Nanobody variants against a Eucestoda dynein light chain

Target, dynein light chain from Eucestoda: MPHAKAYVKQADMLDQMQQEAVNHAYEALHCNTQYMDIAKHLRTHFDHCYGPSWSCVVGKDFGTSFAYEKKHLISFELKGYTFLLFRGA

Starting binder, a nanobody (VHH): DVQLVESGGGLVQPGGSLRLSCAASGFTFSDYIMGWFRQAPGKEREFIGAINPNGNLEYYAISERGRFTISRDNSKNTLYLQMNSLRPEDTAVYYCAAAGSRGGGPESASRYNYWGQGTLVTVSS

Predicted complex (target, then binder):
């Protein structure tokens, strides 16, 4: 089965959650064109599956600083976009 | 008996390329995260990169991104490391390692259950 290849930049997250994040980021890119809609798609999926309060940033070049709940952060590149997904503390 | 056997090491000139292989046996290769580490003389073991079981998530130490490419072939139970633009600082023993599923990033050596014996890479004129 074909899978989108992702470059994981940083991960503090369970292995299966990391795979789920990449899978749903791929789906979000397929279904949406605006950065905010892509981020909302991924974030709301994680809120639904794992409970609130997830946050997602999507873009090409940005810096961030934030606190997050241990085991609930991933950042990766997929199809030329940088994704950051985390659950707030 | 789990075995990880690295090969492909040797002497290469600066700027050269080398492809390392790691043949795995004794466990279900396609269920494991596979990683590459290296250890230069007098230094601690250093994470290079890792790849998840189905091969679609790749992890790299920041310093190695762009020069090294990790890959796996689950039909051959083999892990690969393509190293380009080699420098004398890349001289080290390179180790293959395998880890079962867990949380967190794969850069910690303590995550890995199985280790190979290593293959020496020397980058020198």

The site combines a target strand, Ala6 to Val8, with a helix bearing Asp15, Gln18, Gln19 and Val22. The binder's CDR2 loop pairs with the strand through the backbones of Asn56 and Glu58, while its Leu57 and Tyr59 side chains contact both strand and helix. Binder Arg111, in CDR3, forms a salt bridge with target Asp15.

All structures and outcomes here are computed by a model, and none is measured. Residues are numbered sequentially along each chain, without an antibody numbering scheme. Every replacement is in the binder and is made on the baseline, the best design up to that point.

1. Does the Tyr59 to Pro variant retain less affinity than the baseline? Prediction: yes, it retains less. Binder Tyr59 rests against target Val8 and Gln18 and hydrogen-bonds to the latter. With proline, the binder cannot be placed reliably, so its new contacts are unknown. Losing the aromatic ring and its hydroxyl is a likely cause.

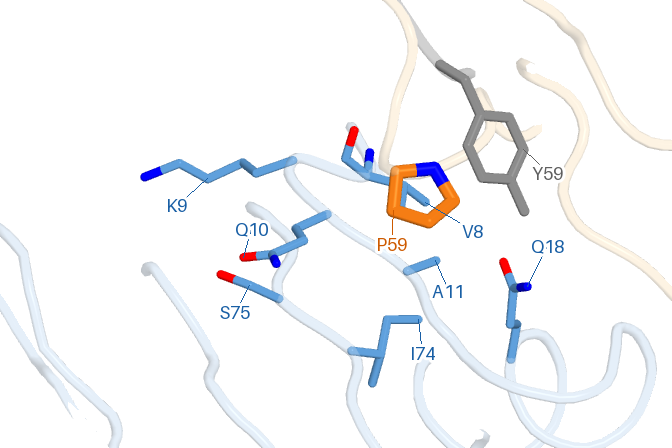
Tyr59 to Pro, overlaid on the earlier pose, with the old side chain in gray, the new one in orange and target residues, including Val8 and Gln18, in blue. These views use one predicted model apiece and draw its polar contacts as dashes; the discussion ignores those that don't recur across predictions.

2. For binding, is Tyr59 to Asp an improvement or a regression? Prediction: a regression. Again no dependable pose emerges. Aspartate can accept hydrogen bonds, but it is short and charged, and probably a poor substitute for a ring lying against the hydrophobic target Val8.

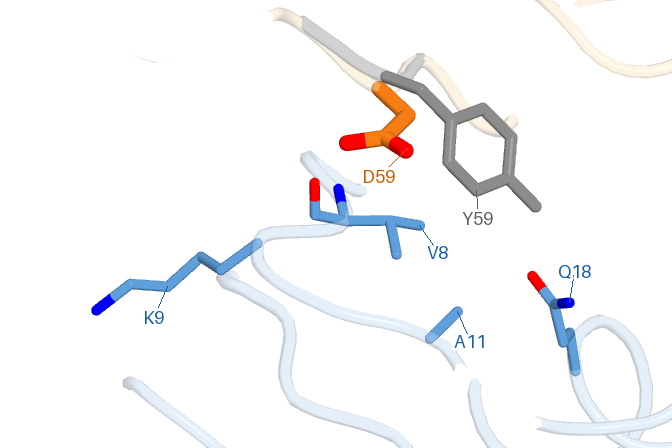
Tyr59 to Asp, overlaid on the earlier pose near target Val8 and Gln18.

3. If we change Arg102 to Gly, do we lose affinity? Prediction: no, we gain it. This CDR3 arginine only grazes target Leu14 and Asp15, whereas glycine uses its backbone to hydrogen-bond with Asp15, including to that residue's own backbone. Removing the arginine may let the loop settle against the start of the helix. Gly102 joins the baseline.

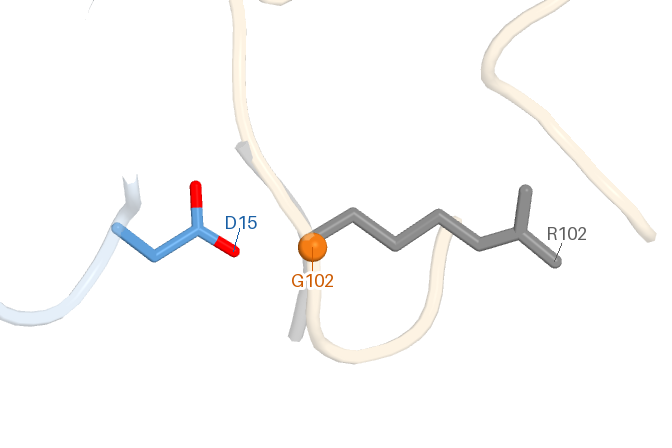
Arg102 to Gly beside target Asp15.

4. Should the Glu107 to Arg variant bind worse than the baseline? Prediction: yes, far worse. Binder Glu107, in CDR3, has no consistent contact with the target, and the variant has no reliable pose, so the contacts do not explain this result.

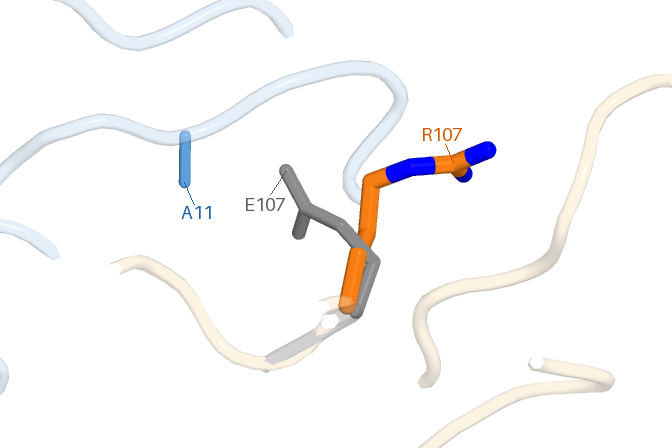
Glu107 to Arg, overlaid on the earlier pose with target Ala11.

5. Does the Gly104 to Met variant retain less affinity than the baseline? Prediction: no, about the same. The backbone of this CDR3 glycine hydrogen-bonds to target Met13 and Gln18. Methionine instead lies against target Asp12, Met13, Leu14 and Lys71, and the bond to the backbone of target Asp15 passes from binder Gly102 to Gly103. Gains and losses appear to cancel, and the baseline keeps Gly104.

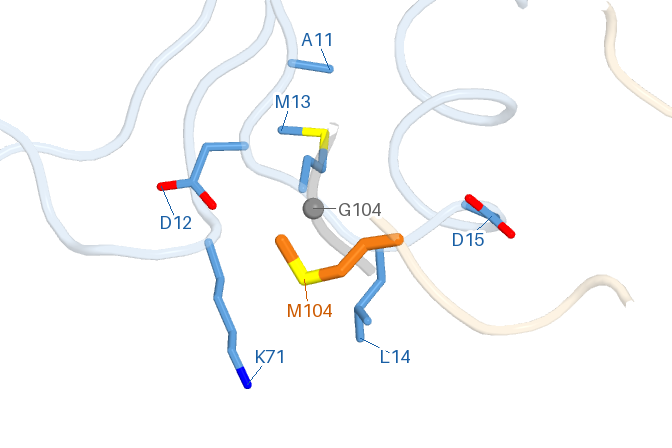
Gly104 to Met among target Asp12, Met13, Leu14 and Lys71.

6. Is Asn54 to Asp an improvement or a regression in binding? Prediction: a regression. This CDR2 asparagine brushes target Gln19, and aspartate makes similarly faint contact with target His3 and Gln19. These contacts explain little, though a charge without a firm partner may be costly at the rim of the site.

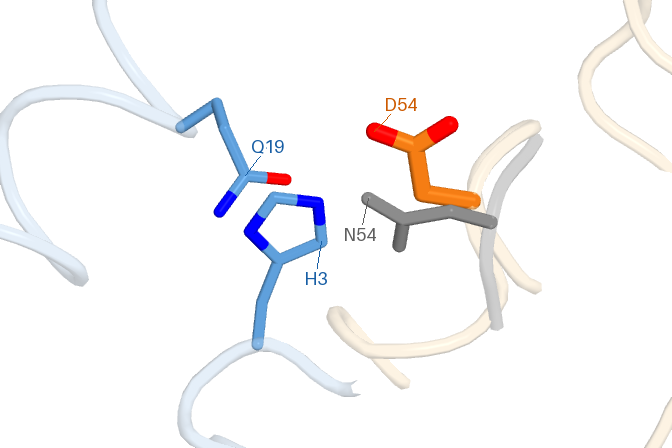
Asn54 to Asp near target His3 and Gln19.

7. If we change Leu57 to Trp, do we lose affinity? Prediction: yes, it falls sharply. Binder Leu57 fits between the target's strand and helix, touching Val8, Gln18, Gln19 and Val22. The tryptophan variant cannot be positioned with confidence, plausibly because its double ring is too large for that space.

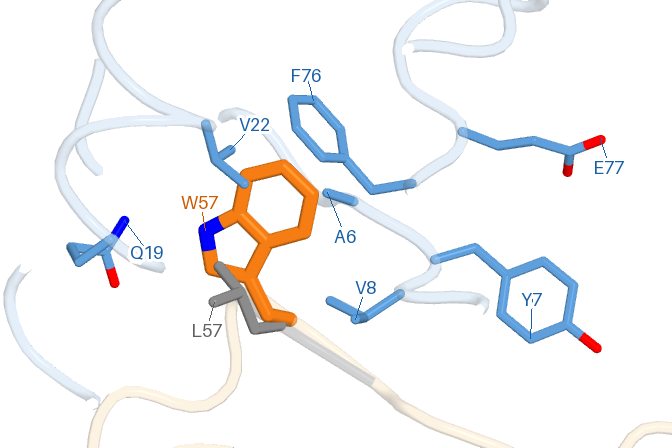
Leu57 to Trp, overlaid on the earlier pose among target Val8, Gln19 and Val22.

8. Should we expect weaker binding from Gly104 to Lys? Prediction: yes, weaker than the baseline. Glycine's backbone bonds to target Met13 and Gln18 give way to glancing contacts with target Met13, Leu14, Asp15 and Lys71. The pose shifts, and binder Leu57 leaves target Val8 and Gln18. Unlike methionine, lysine seems to offer too little packing in return, perhaps because its charge is unwelcome near target Lys71.

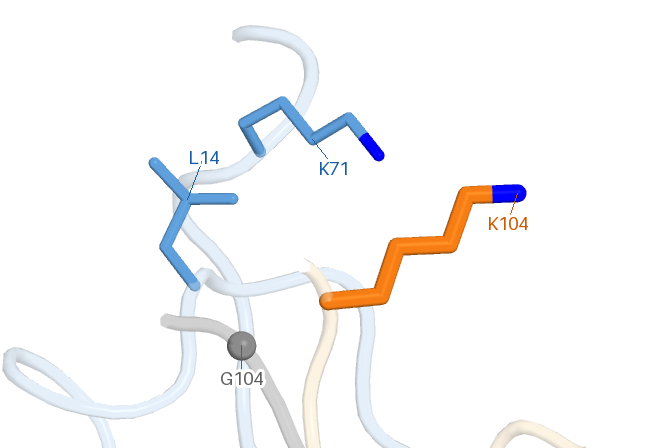
Gly104 to Lys near target Leu14 and Lys71, with the old binder overlaid on the new pose.

9. Does the Ile33 to His variant hold less affinity than the baseline? Prediction: yes, it holds less. This CDR1 isoleucine just reaches target Asp15, and histidine only skims target Asp15 and Gln19. The binder shifts, losing the hydrogen bonds from its Asn52 to target Gln19 and from its Asn56 to target Ala6. New contacts with target His3 and Ala4 apparently fail to compensate.

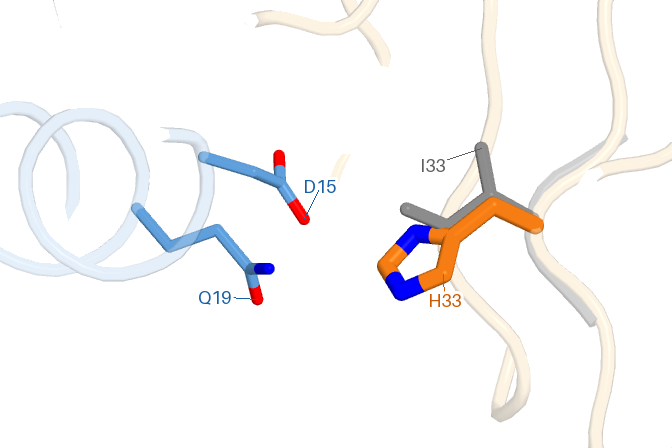
Ile33 to His near target Asp15 and Gln19, with the old binder overlaid on the new pose.

10. Does Tyr59 to Ser improve binding or set it back? Prediction: it sets it back. Serine makes only light contact with target Ala6 and Val8 and lacks tyrosine's hydrogen bond to target Gln18. Binder Asn56 switches its backbone pairing from target Ala6 to Ala4, and binder Leu57 loses target Val8 and Gln18. The tyrosine may therefore help hold CDR2 in register along the strand.

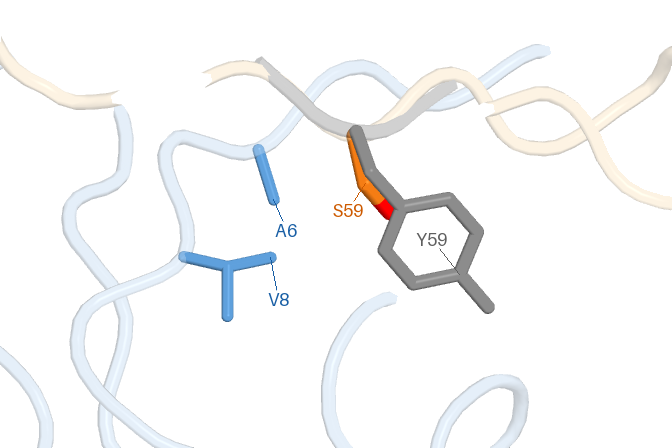
Tyr59 to Ser near target Ala6 and Val8, with the old binder overlaid on the new pose.

11. If we change Arg111 to Tyr, does affinity fall? Prediction: yes, by a wide margin. Binder Arg111 pairs its positive charge with target Asp15, and the variant yields no trustworthy pose. Losing that charge may contribute, as may a poor fit for the rigid ring.

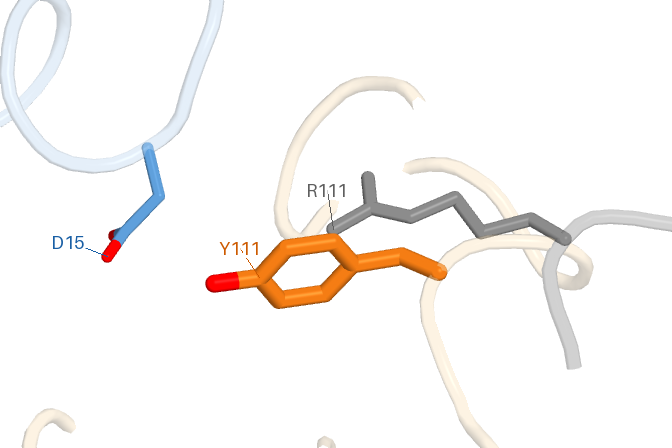
Arg111 to Tyr with target Asp15.

12. Should a variant combining Ile33 to Asn and Asn56 to Leu bind worse than the baseline? Prediction: no, it should bind better. Binder Asn33 hydrogen-bonds to target Asp15, which isoleucine hardly reaches. Binder Leu56 gives up asparagine's bond to the backbone of target Ala4 but keeps the backbone pairing with target Ala6, and binder Asn54 gains a bond to target Gln19. A polar partner for the aspartate makes chemical sense, but neither replacement is tested alone. Both join the baseline.

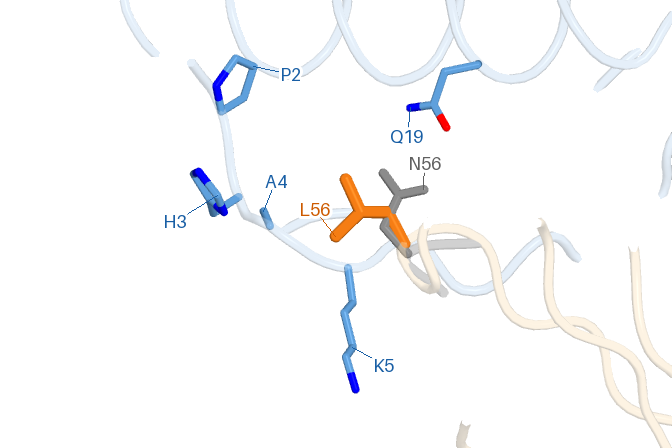
Asn56 to Leu near target His3, Ala4, Lys5 and Gln19.

13. Does the Gly102 to Arg variant retain less affinity than the baseline? Prediction: yes, it retains less. Restoring the original arginine replaces glycine's backbone hydrogen bonds to target Asp15 with a marginal contact. This mirrors variant 3 and supports the inference that those bonds help.

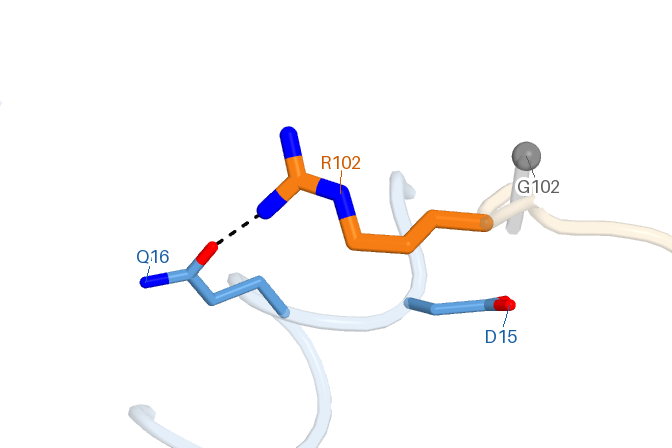
Gly102 to Arg beside target Asp15 and Gln16.

14. For binding, is Asn33 to Asp together with Gly105 to Ala an improvement or a regression? Prediction: a large regression. In place of a hydrogen bond, binder Asp33 brings a negative charge close to target Asp15. Binder Glu58 also loses its salt bridge with target Lys5 and its contact with target Tyr7. Repulsion is a likely cause. Neither glycine nor alanine at CDR3 position 105 contacts the target consistently, but an effect on loop shape cannot be excluded.

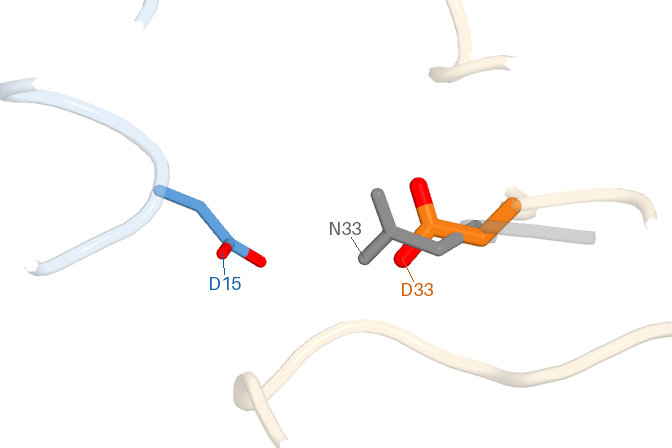
Asn33 to Asp beside target Asp15.

15. If we change Glu58 to Ala and Tyr59 to Pro, do we lose affinity? Prediction: yes, a great deal. Binder Glu58 forms a salt bridge with target Lys5, leans on target Tyr7 and pairs with the target backbone at Ala6 and Val8. Binder Tyr59 engages target Val8 and Gln18. With both replaced, no reliable pose remains. Proline is already unfavorable in variant 1, but alanine's share is unknown.

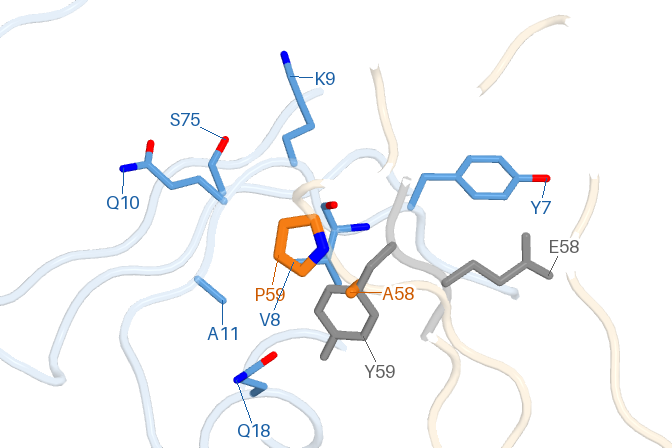
Glu58 to Ala and Tyr59 to Pro, overlaid on the earlier pose near target Tyr7, Val8 and Gln18.

16. Should the Leu57 to Ile variant bind worse than the baseline? Prediction: yes, far worse. Isoleucine keeps leucine's contacts with target Gln19 and Val22 but loses target Val8 and Gln18, and binder Asn54 no longer bonds to target Gln19. The two side chains are the same size, so shape probably matters: isoleucine branches closer to the backbone and fills the space differently.

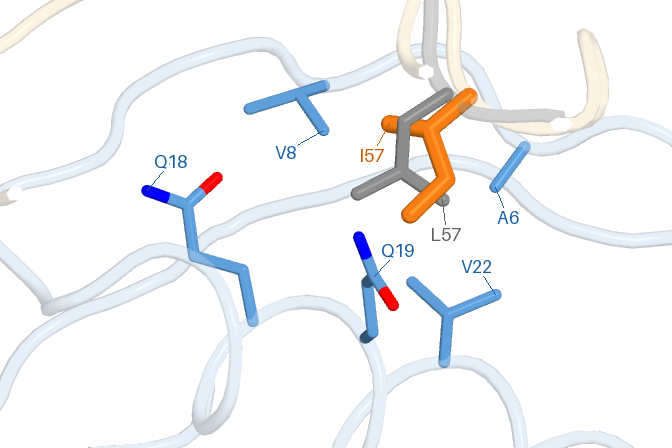
Leu57 to Ile among target Val8, Gln18, Gln19 and Val22.

17. Does the Glu58 to Phe variant retain less affinity than the baseline? Prediction: no, it holds more. The salt bridge to target Lys5 disappears, but phenylalanine lies against target Lys5 and Tyr7 and preserves the backbone bonds to target Ala6 and Val8. Lysine's hydrocarbon stem and tyrosine's ring plausibly make a good surface for an aromatic group. The gain comes even though binder Leu57 loses contact with target Val8. Phe58 joins the baseline.

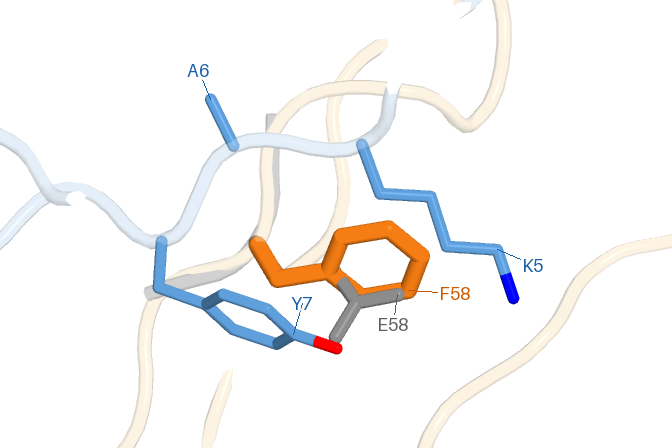
Glu58 to Phe beside target Lys5, Ala6 and Tyr7.

18. Is Ser101 to Arg together with Gly102 to Phe an improvement or a regression in binding? Prediction: neither, it performs on par. Binder position 101 only grazes target Asp15 with either side chain. Binder Phe102 loses the bond to that aspartate's backbone but keeps another backbone hydrogen bond to the residue. Binder Gly103 gains a bond to it, while binder Arg111 loses its salt bridge. These exchanges seem to balance, and the baseline is unchanged.

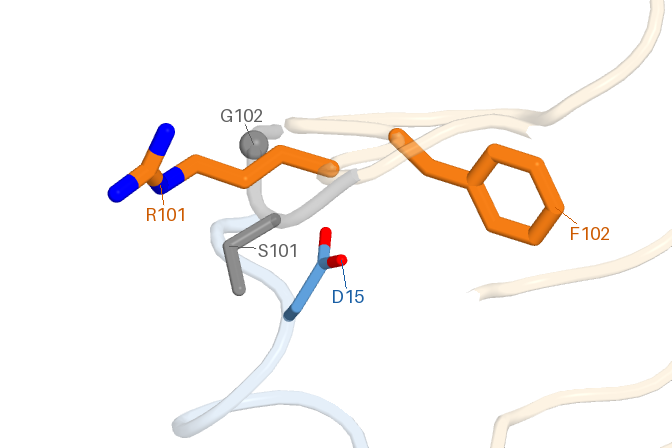
Ser101 to Arg and Gly102 to Phe near target Asp15, with the old binder overlaid on the new pose.

19. If we change Phe58 to Met and Tyr59 to Trp, do we lose affinity? Prediction: yes, it drops steeply. In the baseline, these two residues engage the target's Lys5 to Val8 stretch and its Gln18, while the variant has no dependable placement. Methionine lacks a flat ring, and tryptophan is bulkier than tyrosine and has no hydroxyl. Either or both could be responsible.

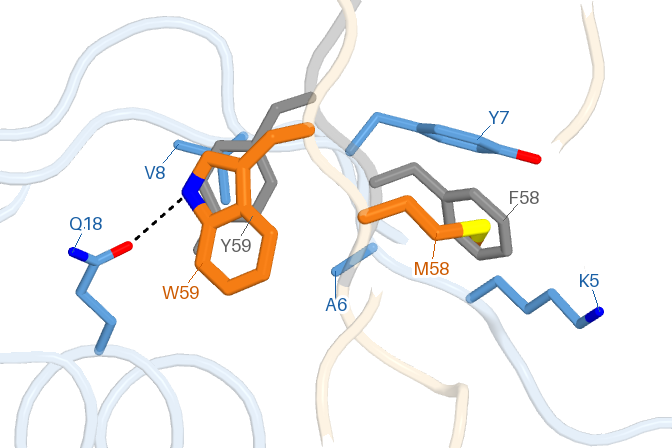
Phe58 to Met and Tyr59 to Trp with target Lys5, Tyr7, Val8 and Gln18.

The best design is variant 17, which carries Ile33 to Asn, Asn56 to Leu, Glu58 to Phe and Arg102 to Gly. It is predicted to bind far better than the starting nanobody, with moderate confidence in the modelled interface.

Final sequence: DVQLVESGGGLVQPGGSLRLSCAASGFTFSDYNMGWFRQAPGKEREFIGAINPNGLLFYYAISERGRFTISRDNSKNTLYLQMNSLRPEDTAVYYCAAAGSGGGGPESASRYNYWGQGTLVTVSS

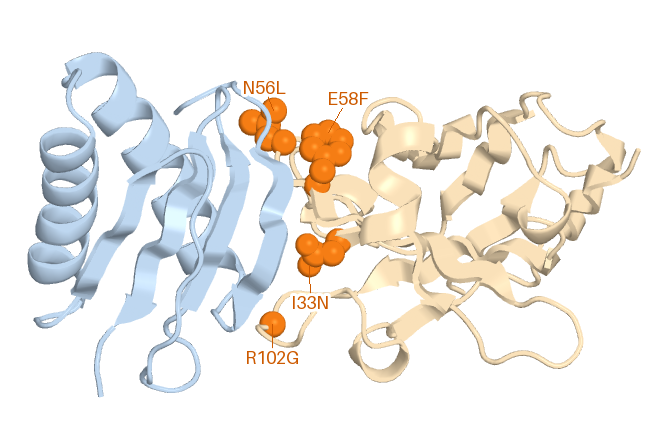
The final complex, with the target in pale blue, the binder in pale orange and the side chains that differ from the start as orange spheres.

Against this target, the predictions favor a CDR2 that pairs with the backbone of target Ala6 and Val8 through binder positions 56 and 58. They prefer phenylalanine to glutamate at binder position 58, over target Lys5 and Tyr7. They also favor binder Leu57 against the helix, and binder Tyr59 to cover target Val8 and bond to target Gln18. Around this core, binder Asn52 and Asn54 bond to target Gln19. Binder framework residues Tyr60 and Arg65, neither of them varied, rest on target Tyr7, and the arginine also pairs with target Glu77.

At target Asp15, the predictions favor hydrogen-bond partners and a complementary charge. The binder supplies a neutral, polar Asn33, favored in combination with Leu56, along with the backbone of Gly102 and the positive Arg111.

The binder replacements they disfavor are tryptophan or isoleucine at 57, proline, aspartate or serine at 59, histidine at 33, aspartate at 54, arginine at 102 or 107, lysine at 104 and tyrosine at 111. A negative charge facing target Asp15 also looks best avoided, although that evidence comes from a paired replacement.